# Nanobody design against a Sel1 repeat protein

A helical phenylalanine, just past a long loop, is the most distinctive residue of this site on a Sel1 repeat family protein from Alphaproteobacteria. The binder was a 125-residue nanobody. All structures and effects on binding described here were computed, and none was measured.

Target sequence, possibly one domain of the protein: MLYGSKSGLDTEESVVYNFNQLERRAKDLIKAGRSADAIKIYLFMADGDQSLDGGYLGERLGICYEAIGDLHAAKYWYGRAVEENPDVRLASAEARVRLGEVSIHDIVDLAGK

Starting nanobody: QVQLVESGGGSVQAGGSLRLSCAASGRTSSITSVAWFRQAPGKERENVAVIRLDKGMIYYAESVKGRFTISRDNAKNTVYLQMNSLKPEDTAVYYCAAKESPRGSFRRERNYSYWGQGTQVTVSS

Predicted starting complex, target first:
Amino acid sequence: MLYGSKSGLDTEESVVYNFNQLERRAKDLIKAGRSADAIKIYLFMADGDQSLDGGYLGERLGICYEAIGDLHAAKYWYGRAVEENPDVRLASAEARVRLGEVSIHDIVDLAGK
Amino acid sequence: QVQLVESGGGSVQAGGSLRLSCAASGRTSSITSVAWFRQAPGKERENVAVIRLDKGMIYYAESVKGRFTISRDNAKNTVYLQMNSLKPEDTAVYYCAAKESPRGSFRRERNYSYWGQGTQVTVSS
Repeated sequence: MLYGSKSGLDTEESVVYNFNQLERRAKDLIKAGRSADAIKIYLFMADGDQSLDGGYLGERLGICYEAIGDLHAAKYWYGRAVEENPDVRLASAEARVRLGEVSIHDIVDLAGK
Repeated sequence: QVQLVESGGGSVQAGGSLRLSCAASGRTSSITSVAWFRQAPGKERENVAVIRLDKGMIYYAESVKGRFTISRDNAKNTVYLQMNSLKPEDTAVYYCAAKESPRGSFRRERNYSYWGQGTQVTVSS
């Protein structure tokens, strides 16, 4: 009888997330060897922030994905970190080289020259 | 375009409280975050707190964490900064700022397009 009306229910929700607390929790998860769970937190923090907090969140995601062995995702996120702040995200740039990332620009230049 | 008006500044003794308001008017639907910045005499302007309006994510500078609370009233297009346990070091001109783009860090002043005129907060020992 009521199955068609639950989309109209008014619910008051006041959950507020604190960036400082999320950051601490994610770092603790990494130290505990739970980088997969830290990824969930960092992705939540990054949602709606195209800058990835000046690339910081991209670098943290790269570290987490590398730790769990997803090197494709790790390379992607290190790349996003460098794009956002190349002068500061030097560790991300070094990680891309370590992981052997080849940019599409490099591939196209080799093929078209 | 967006107009921001701060209010609620003033003088208090150390340990006291103040509540700042930032009332927004104009085309406010495009705003993605509101932040408070402050500038003490002889210092660079610094971020104090941020609220992302696209979700309930907040940030505080370490120097104010646990003492300041940022909040909003969507119906009034107003963001508040509740400042408790005030110290003389909190003396500054406080600015409200609004950001339209999701691009750029929410914590850097250069990414904020609209600014209030500032309100003075003075904390005496």

Numbering runs sequentially along each chain, without an antibody scheme. The site comprised helical target residues (Phe19, Asn20, Leu22, Phe44, Met45) and loop residues near the N-terminus, from Glu13 to Asn18 and around Asp47 to Asp53. The starting nanobody had no reliable pose. Each step made two replacements in the best design so far and was compared with it, so neither replacement could be judged alone.

Step 1. Changing methionine 57 to isoleucine and isoleucine 58 to valine, both in CDR2, improved predicted binding. A defined complex appeared, with Ile57 against the target's Phe19, Leu22, Phe44 and Met45. Val58 lay against target Val16 and Asn18 and formed backbone hydrogen bonds with Tyr17 and Phe19. Both new residues are β-branched and favor an extended backbone, which may have suited this strand-like pairing. Both were kept.

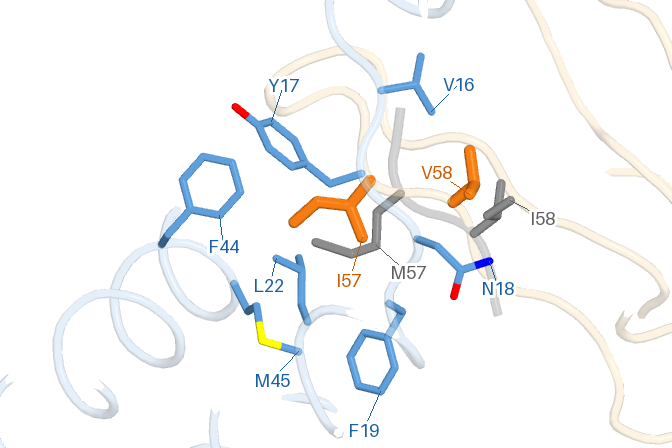
Methionine 57 to isoleucine and isoleucine 58 to valine near target Val16, Phe19, Leu22, Phe44 and Met45, with old side chains gray, new ones orange and target residues blue. Here and below, any dashes link polar atoms that lie close in one sampled model; the text goes by what most predictions agree on, which may be fewer bonds.

Step 2. With isoleucine 51 to valine and valine 58 to threonine, predicted binding was essentially unchanged. Position 51 had no lasting target contact in either form. Thr58 preserved the backbone bonds and the contact with target Val16 but left Asn18. The pose moved, bringing binder Leu53 onto target Tyr3 and letting binder Asn77 bond to the backbone of Leu2. The pair was not adopted.

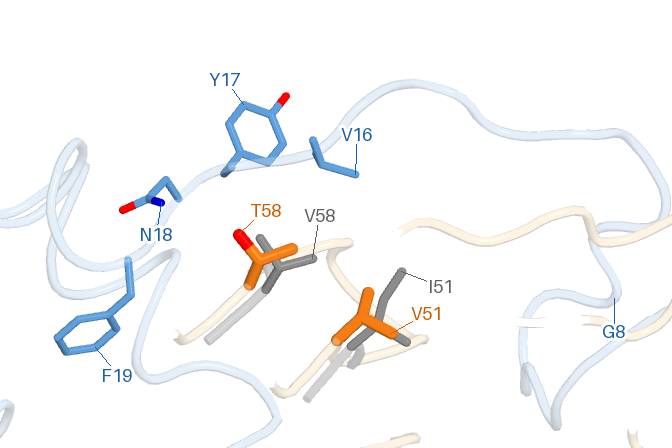
Valine 58 to threonine and isoleucine 51 to valine, with target Gly8 and Val16 to Phe19.

Step 3. The design with isoleucine 57 to alanine and, in CDR3, proline 102 to glutamine came out behind in the prediction. It had no reliable pose and was dropped. Alanine's methyl group probably could not cover the hydrophobic cluster that Ile57 had occupied, and the proline ring that had rested on target Gln50 was also gone.

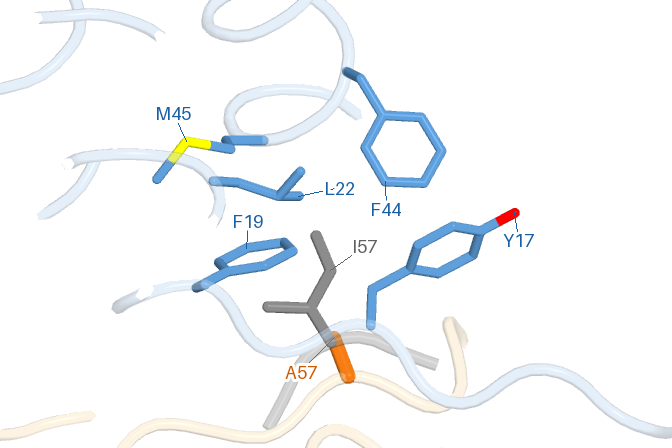
Isoleucine 57 to alanine beside target Phe19, Leu22, Phe44 and Met45.

Step 4. Arginine 52 to histidine with arginine 107 to glutamine had a strongly negative predicted effect. Arg52 had hydrogen-bonded to the backbone of target Met45 and Asp47, while Arg107 had formed a salt bridge with Asp53. Shorter, largely neutral side chains were probably a poor match for this acidic region. No dependable complex remained, and the arginines stayed.

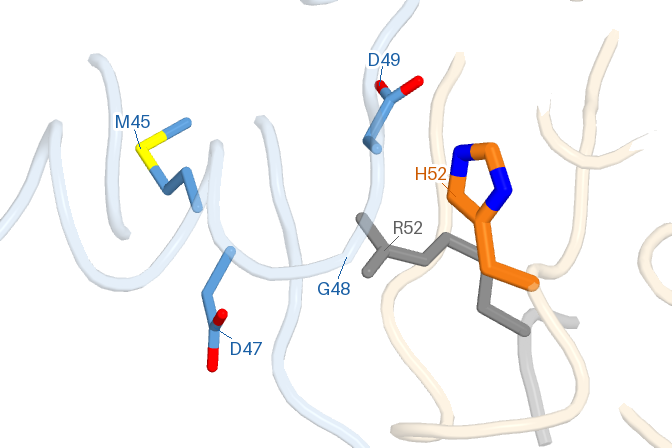
Arginine 52 to histidine near target Met45, Asp47, Gly48 and Asp49.

Step 5. The modelled interaction got weaker after aspartate 54 to leucine and isoleucine 57 to leucine. Asp54 had only grazed target Asp47 and Gly48. Leucine matches isoleucine in size but branches farther from the backbone, so shape may have mattered against the Phe19 cluster. The variant could not be placed with confidence and was discarded.

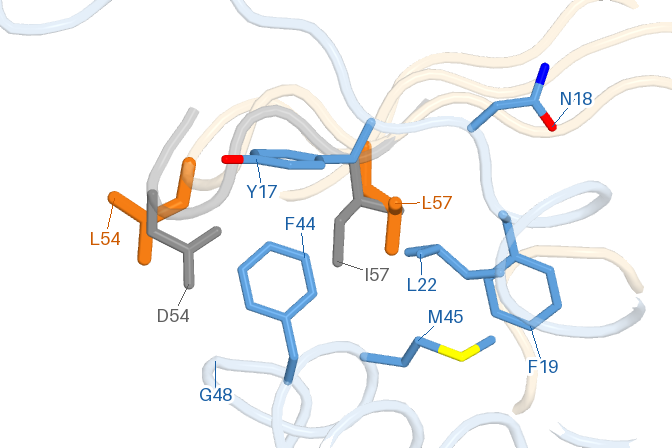
Isoleucine 57 to leucine and aspartate 54 to leucine, with target Phe19, Leu22, Phe44, Met45 and Gly48.

Step 6. Replacements of isoleucine 51 to lysine and tyrosine 59 to phenylalanine reduced predicted binding. Tyr59 had leaned on target Phe19, while Ile51 had made no persistent contact. Position 51 usually faces the nanobody's core, where a charge could disturb CDR2, though the missing tyrosine hydroxyl may also have mattered. The pose became uncertain, and neither was kept.

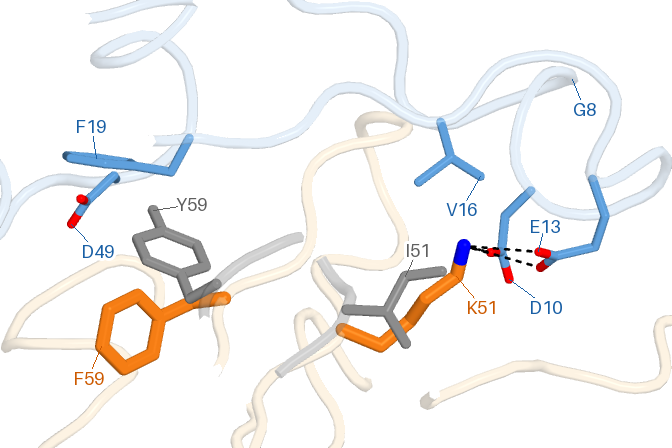
Isoleucine 51 to lysine and tyrosine 59 to phenylalanine, with target Glu13, Val16, Phe19 and Asp49.

Step 7. Glycine 56 to histidine plus tyrosine 59 to leucine came out far behind in the prediction. Gly56 had paired its backbone with that of target Tyr17. A bulky ring may have crowded that pairing, while leucine removed the aromatic partner of target Phe19. The design had no settled pose and was set aside.

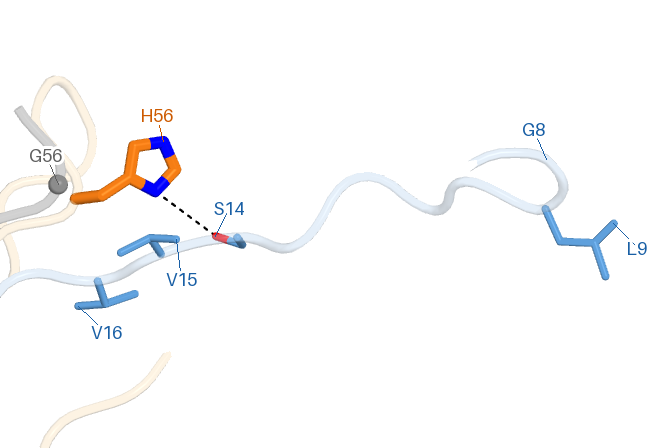
Glycine 56 to histidine near target Leu9, Ser14, Val15 and Val16.

Step 8. After lysine 55 to asparagine and glycine 56 to asparagine, the modelled interaction got much stronger. Asn55 still touched target Phe44 but gave up the lysine's salt bridge with Asp47, so that ion pair was evidently dispensable. Asn56 retained the backbone bond to target Tyr17 and added contact with Val16. Asparagine tolerates many of the turn conformations that glycine adopts, so it may have added surface without straining the loop. This became the best design so far.

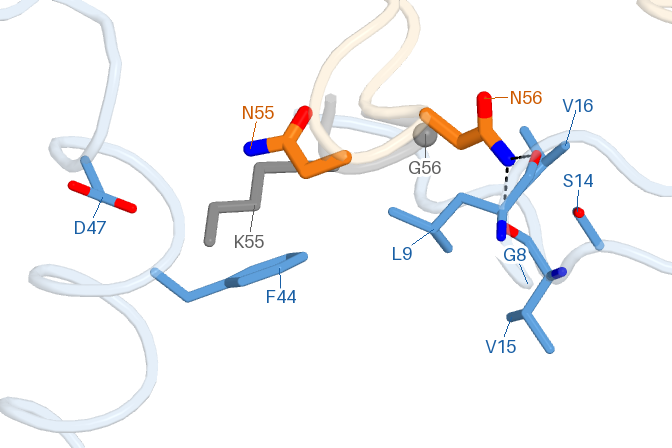
Glycine 56 to asparagine and lysine 55 to asparagine, with target Val15, Val16, Phe44 and Asp47.

Step 9. For isoleucine 57 to methionine with proline 102 to serine, the predicted effect was negative. Met57 reached target Tyr17 but lost Leu22, and Ser102 lost both the packing and the backbone bond that proline now had with Gln50. In the shifted pose, binder Tyr59 and Tyr60 met target Asn20 and Gly104 bonded to Ser51, while Asn55 left Phe44. The gains apparently fell short of the losses, and the pair was dropped.

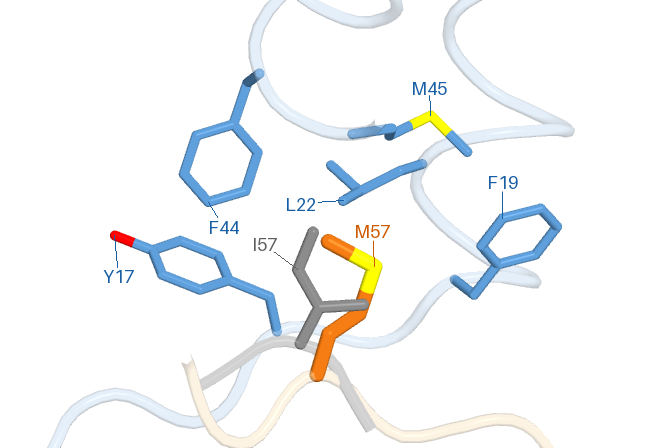
Isoleucine 57 to methionine among target Tyr17, Phe19, Leu22, Phe44 and Met45.

Step 10. Predicted binding was sharply reduced by tyrosine 59 to leucine and phenylalanine 106 to leucine. The rings had lain against target Phe19 and Asp49, respectively, and leucine probably could not reproduce their broad, flat faces. No convincing pose was found, so both aromatics stayed.

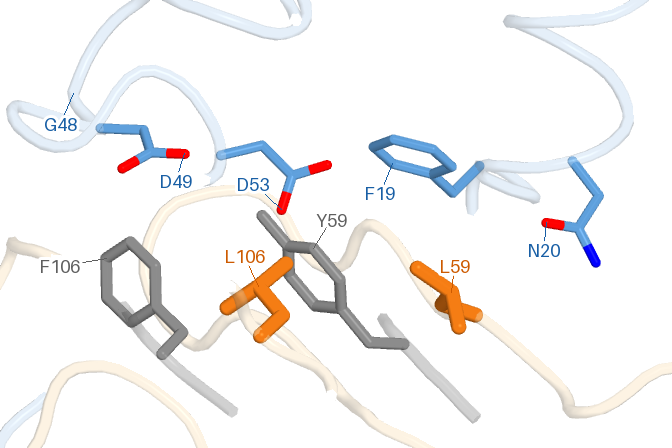
Tyrosine 59 to leucine and phenylalanine 106 to leucine, with target Phe19, Asn20, Asp49 and Asp53.

Step 11. Isoleucine 57 to valine and proline 102 to threonine made the modelled interaction much weaker. The pose moved, and Val57, one carbon shorter, held target Phe19 and Phe44 but no longer reached Leu22 or Met45. Thr102 kept proline's contacts, touched target Gly48 and added a hydrogen bond to Gln50. That polar gain seemingly could not offset an underfilled hydrophobic patch, and neither replacement was retained.

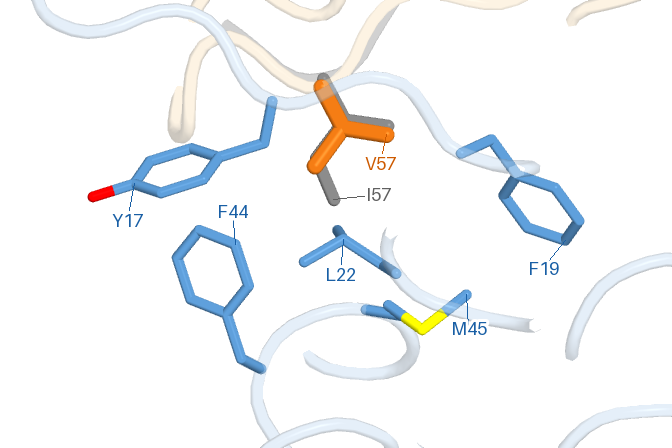
Isoleucine 57 to valine facing target Phe19, Leu22, Phe44 and Met45.

Step 12. The pairing of asparagine 55 to tryptophan and asparagine 56 to aspartate fell far behind in the prediction. The asparagines had contacted target Phe44, Val16 and Tyr17. Tryptophan may have been too large for the turn, and aspartate brought negative charge toward an acidic target. Lacking a credible pose, the variant was discarded.

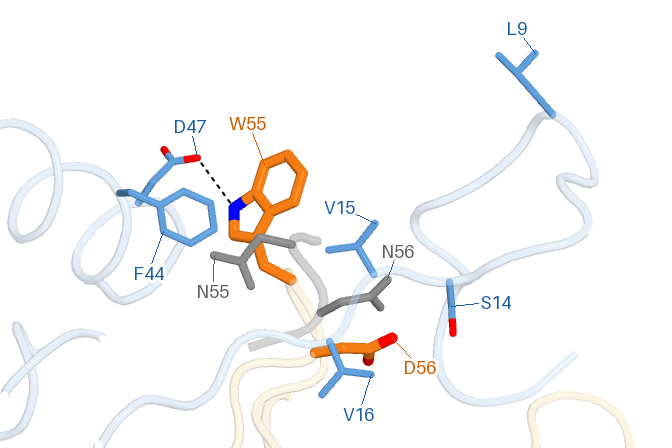
Asparagine 56 to aspartate and asparagine 55 to tryptophan, with target Val15, Val16, Phe44 and Asp47.

Step 13. Aspartate 54 to lysine with isoleucine 57 to threonine greatly reduced predicted binding. Asp54 had been at the edge of the interface, but Ile57 had sat in its hydrophobic center, which a small, polar threonine would be expected to fit poorly. The complex was no longer well defined, and the pair was dropped.

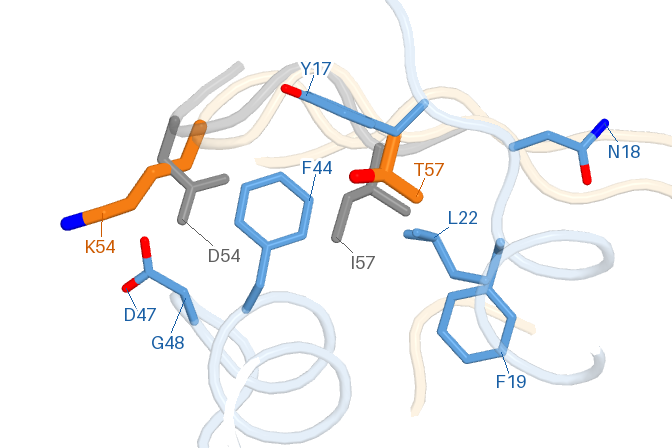
Isoleucine 57 to threonine and aspartate 54 to lysine, with target Phe19, Leu22, Phe44 and Asp47.

Step 14. With isoleucine 31 to threonine in CDR1 and glutamate 109 to proline in CDR3, the design came out ahead in the prediction. The pose shifted, but neither position held a steady target contact before or after, so their contacts did not explain the gain. An effect on loop shape or overall charge was possible. Both were carried forward.

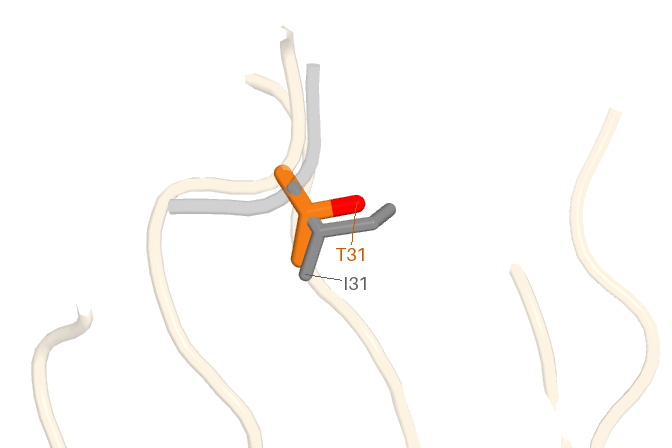
Isoleucine 31 to threonine, with the old binder laid onto the new pose and no target residue close enough to draw.

Step 15. The predicted effect of aspartate 54 to lysine and proline 102 to glycine was strongly negative. Lys54 turned a glancing contact into a salt bridge with target Asp47, but the pose moved, and Gly102 bonded to the backbone of Ser51 instead of Gln50. Binder Asn55, Tyr59 and Gly104 gained contacts, whereas Asn56 lost a bond to the backbone of target Val15 and Phe106 left Asp49. The rearrangement probably cost more than the ion pair returned, and it was not kept.

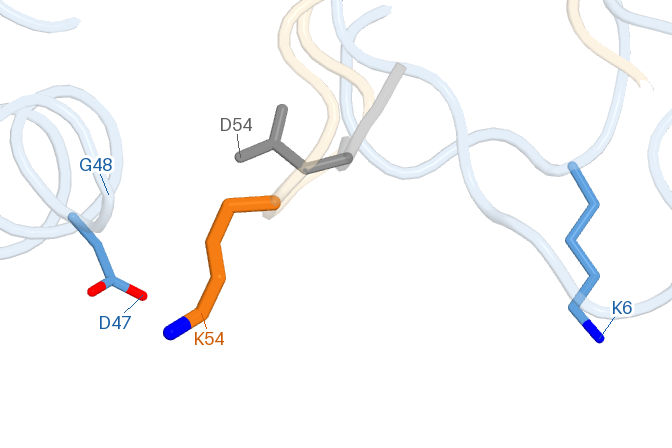
Aspartate 54 to lysine near target Lys6, Asp47 and Gly48.

Step 16. Proline 102 to glycine with arginine 108 to glutamate left the modelled interaction much weaker. Gly102 kept the backbone bond to target Gln50 but lost the packing, and may have loosened CDR3. Position 108 made no lasting contact either way, although its charge reversal could have been unfavorable near the acidic loop. The best design so far stood.

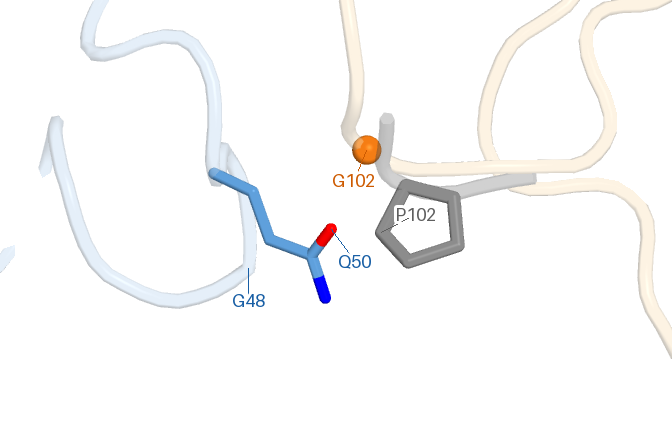
Proline 102 to glycine beside target Gly48 and Gln50.

Step 17. Predicted binding dropped steeply with aspartate 54 to lysine and serine 101 to proline. Lys54 again bridged to target Asp47, and Pro101 brushed Gln50, where serine had made no steady contact. The pose shifted, with the same gains at binder Asn55, Tyr59 and Gly104 as in step 15, but Pro102 came off target Gln50 and Phe106 off Asp49. Displacement of CDR3 was a plausible cause, and the pair was discarded.

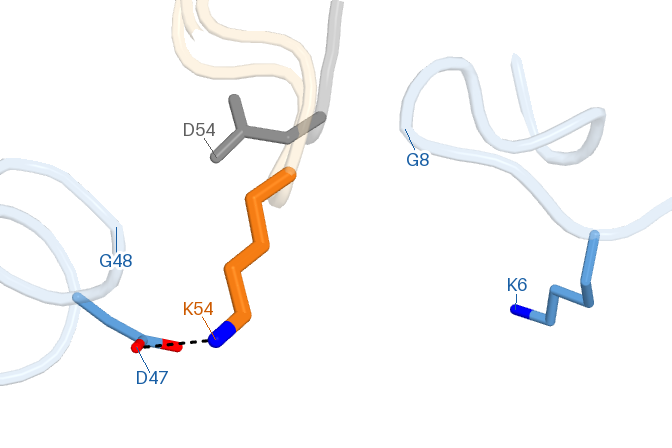
Aspartate 54 to lysine with target Lys6, Gly8, Asp47 and Gly48.

Step 18. Leucine 53 to isoleucine and phenylalanine 106 to proline put the design far behind in the prediction. Leu53 had rested on target Tyr3 and Phe106 on Asp49. Proline removed the aromatic face and may have bent CDR3, while isoleucine altered the shape offered to Tyr3. No trustworthy pose remained, and neither was adopted.

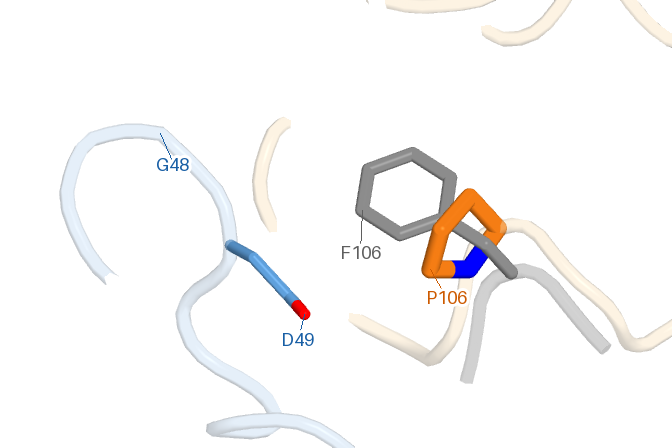
Phenylalanine 106 to proline near target Gly48 and Asp49.

The best design overall came from step 14 and carried Thr31, Asn55, Asn56, Ile57, Val58 and Pro109. Its predicted binding was far better than that of the start, with moderate confidence in the interface.

Final nanobody: QVQLVESGGGSVQAGGSLRLSCAASGRTSSTTSVAWFRQAPGKERENVAVIRLDNNIVYYAESVKGRFTISRDNAKNTVYLQMNSLKPEDTAVYYCAAKESPRGSFRRPRNYSYWGQGTQVTVSS

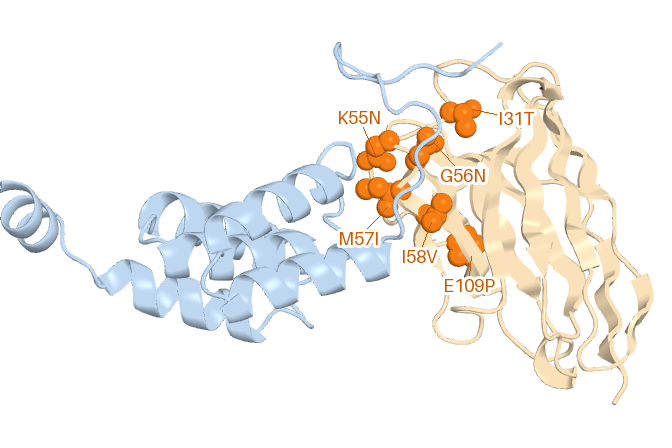
The final complex, with the target pale blue, the binder pale orange and side chains that differ from the start as orange spheres.

The predictions favored an interface carried mainly by CDR2. At its center was isoleucine at binder position 57, covering target Phe19, Leu22, Phe44 and Met45. Around it they favored asparagines at 55 and 56, a β-branched residue at 58 and tyrosine at 59, with the backbones of 56 and 58 paired along target Tyr17 to Phe19. Binder Leu53 and framework Asn74 rested on target Tyr3. Along the acidic loop and the adjoining Met45, the favored binder residues were Arg52 for backbone hydrogen bonds, Pro102 against Gln50, Phe106 against Asp49 and Arg107 opposite Asp53.

Although every replacement was tested in a pair, the predictions argued against smaller, polar or differently shaped residues at 57, bulky rings or negative charge at 55 and 56, and loss of those arginines, the aromatic rings or Pro102. They also gave no support to lysine at 54, even when it formed a salt bridge with target Asp47.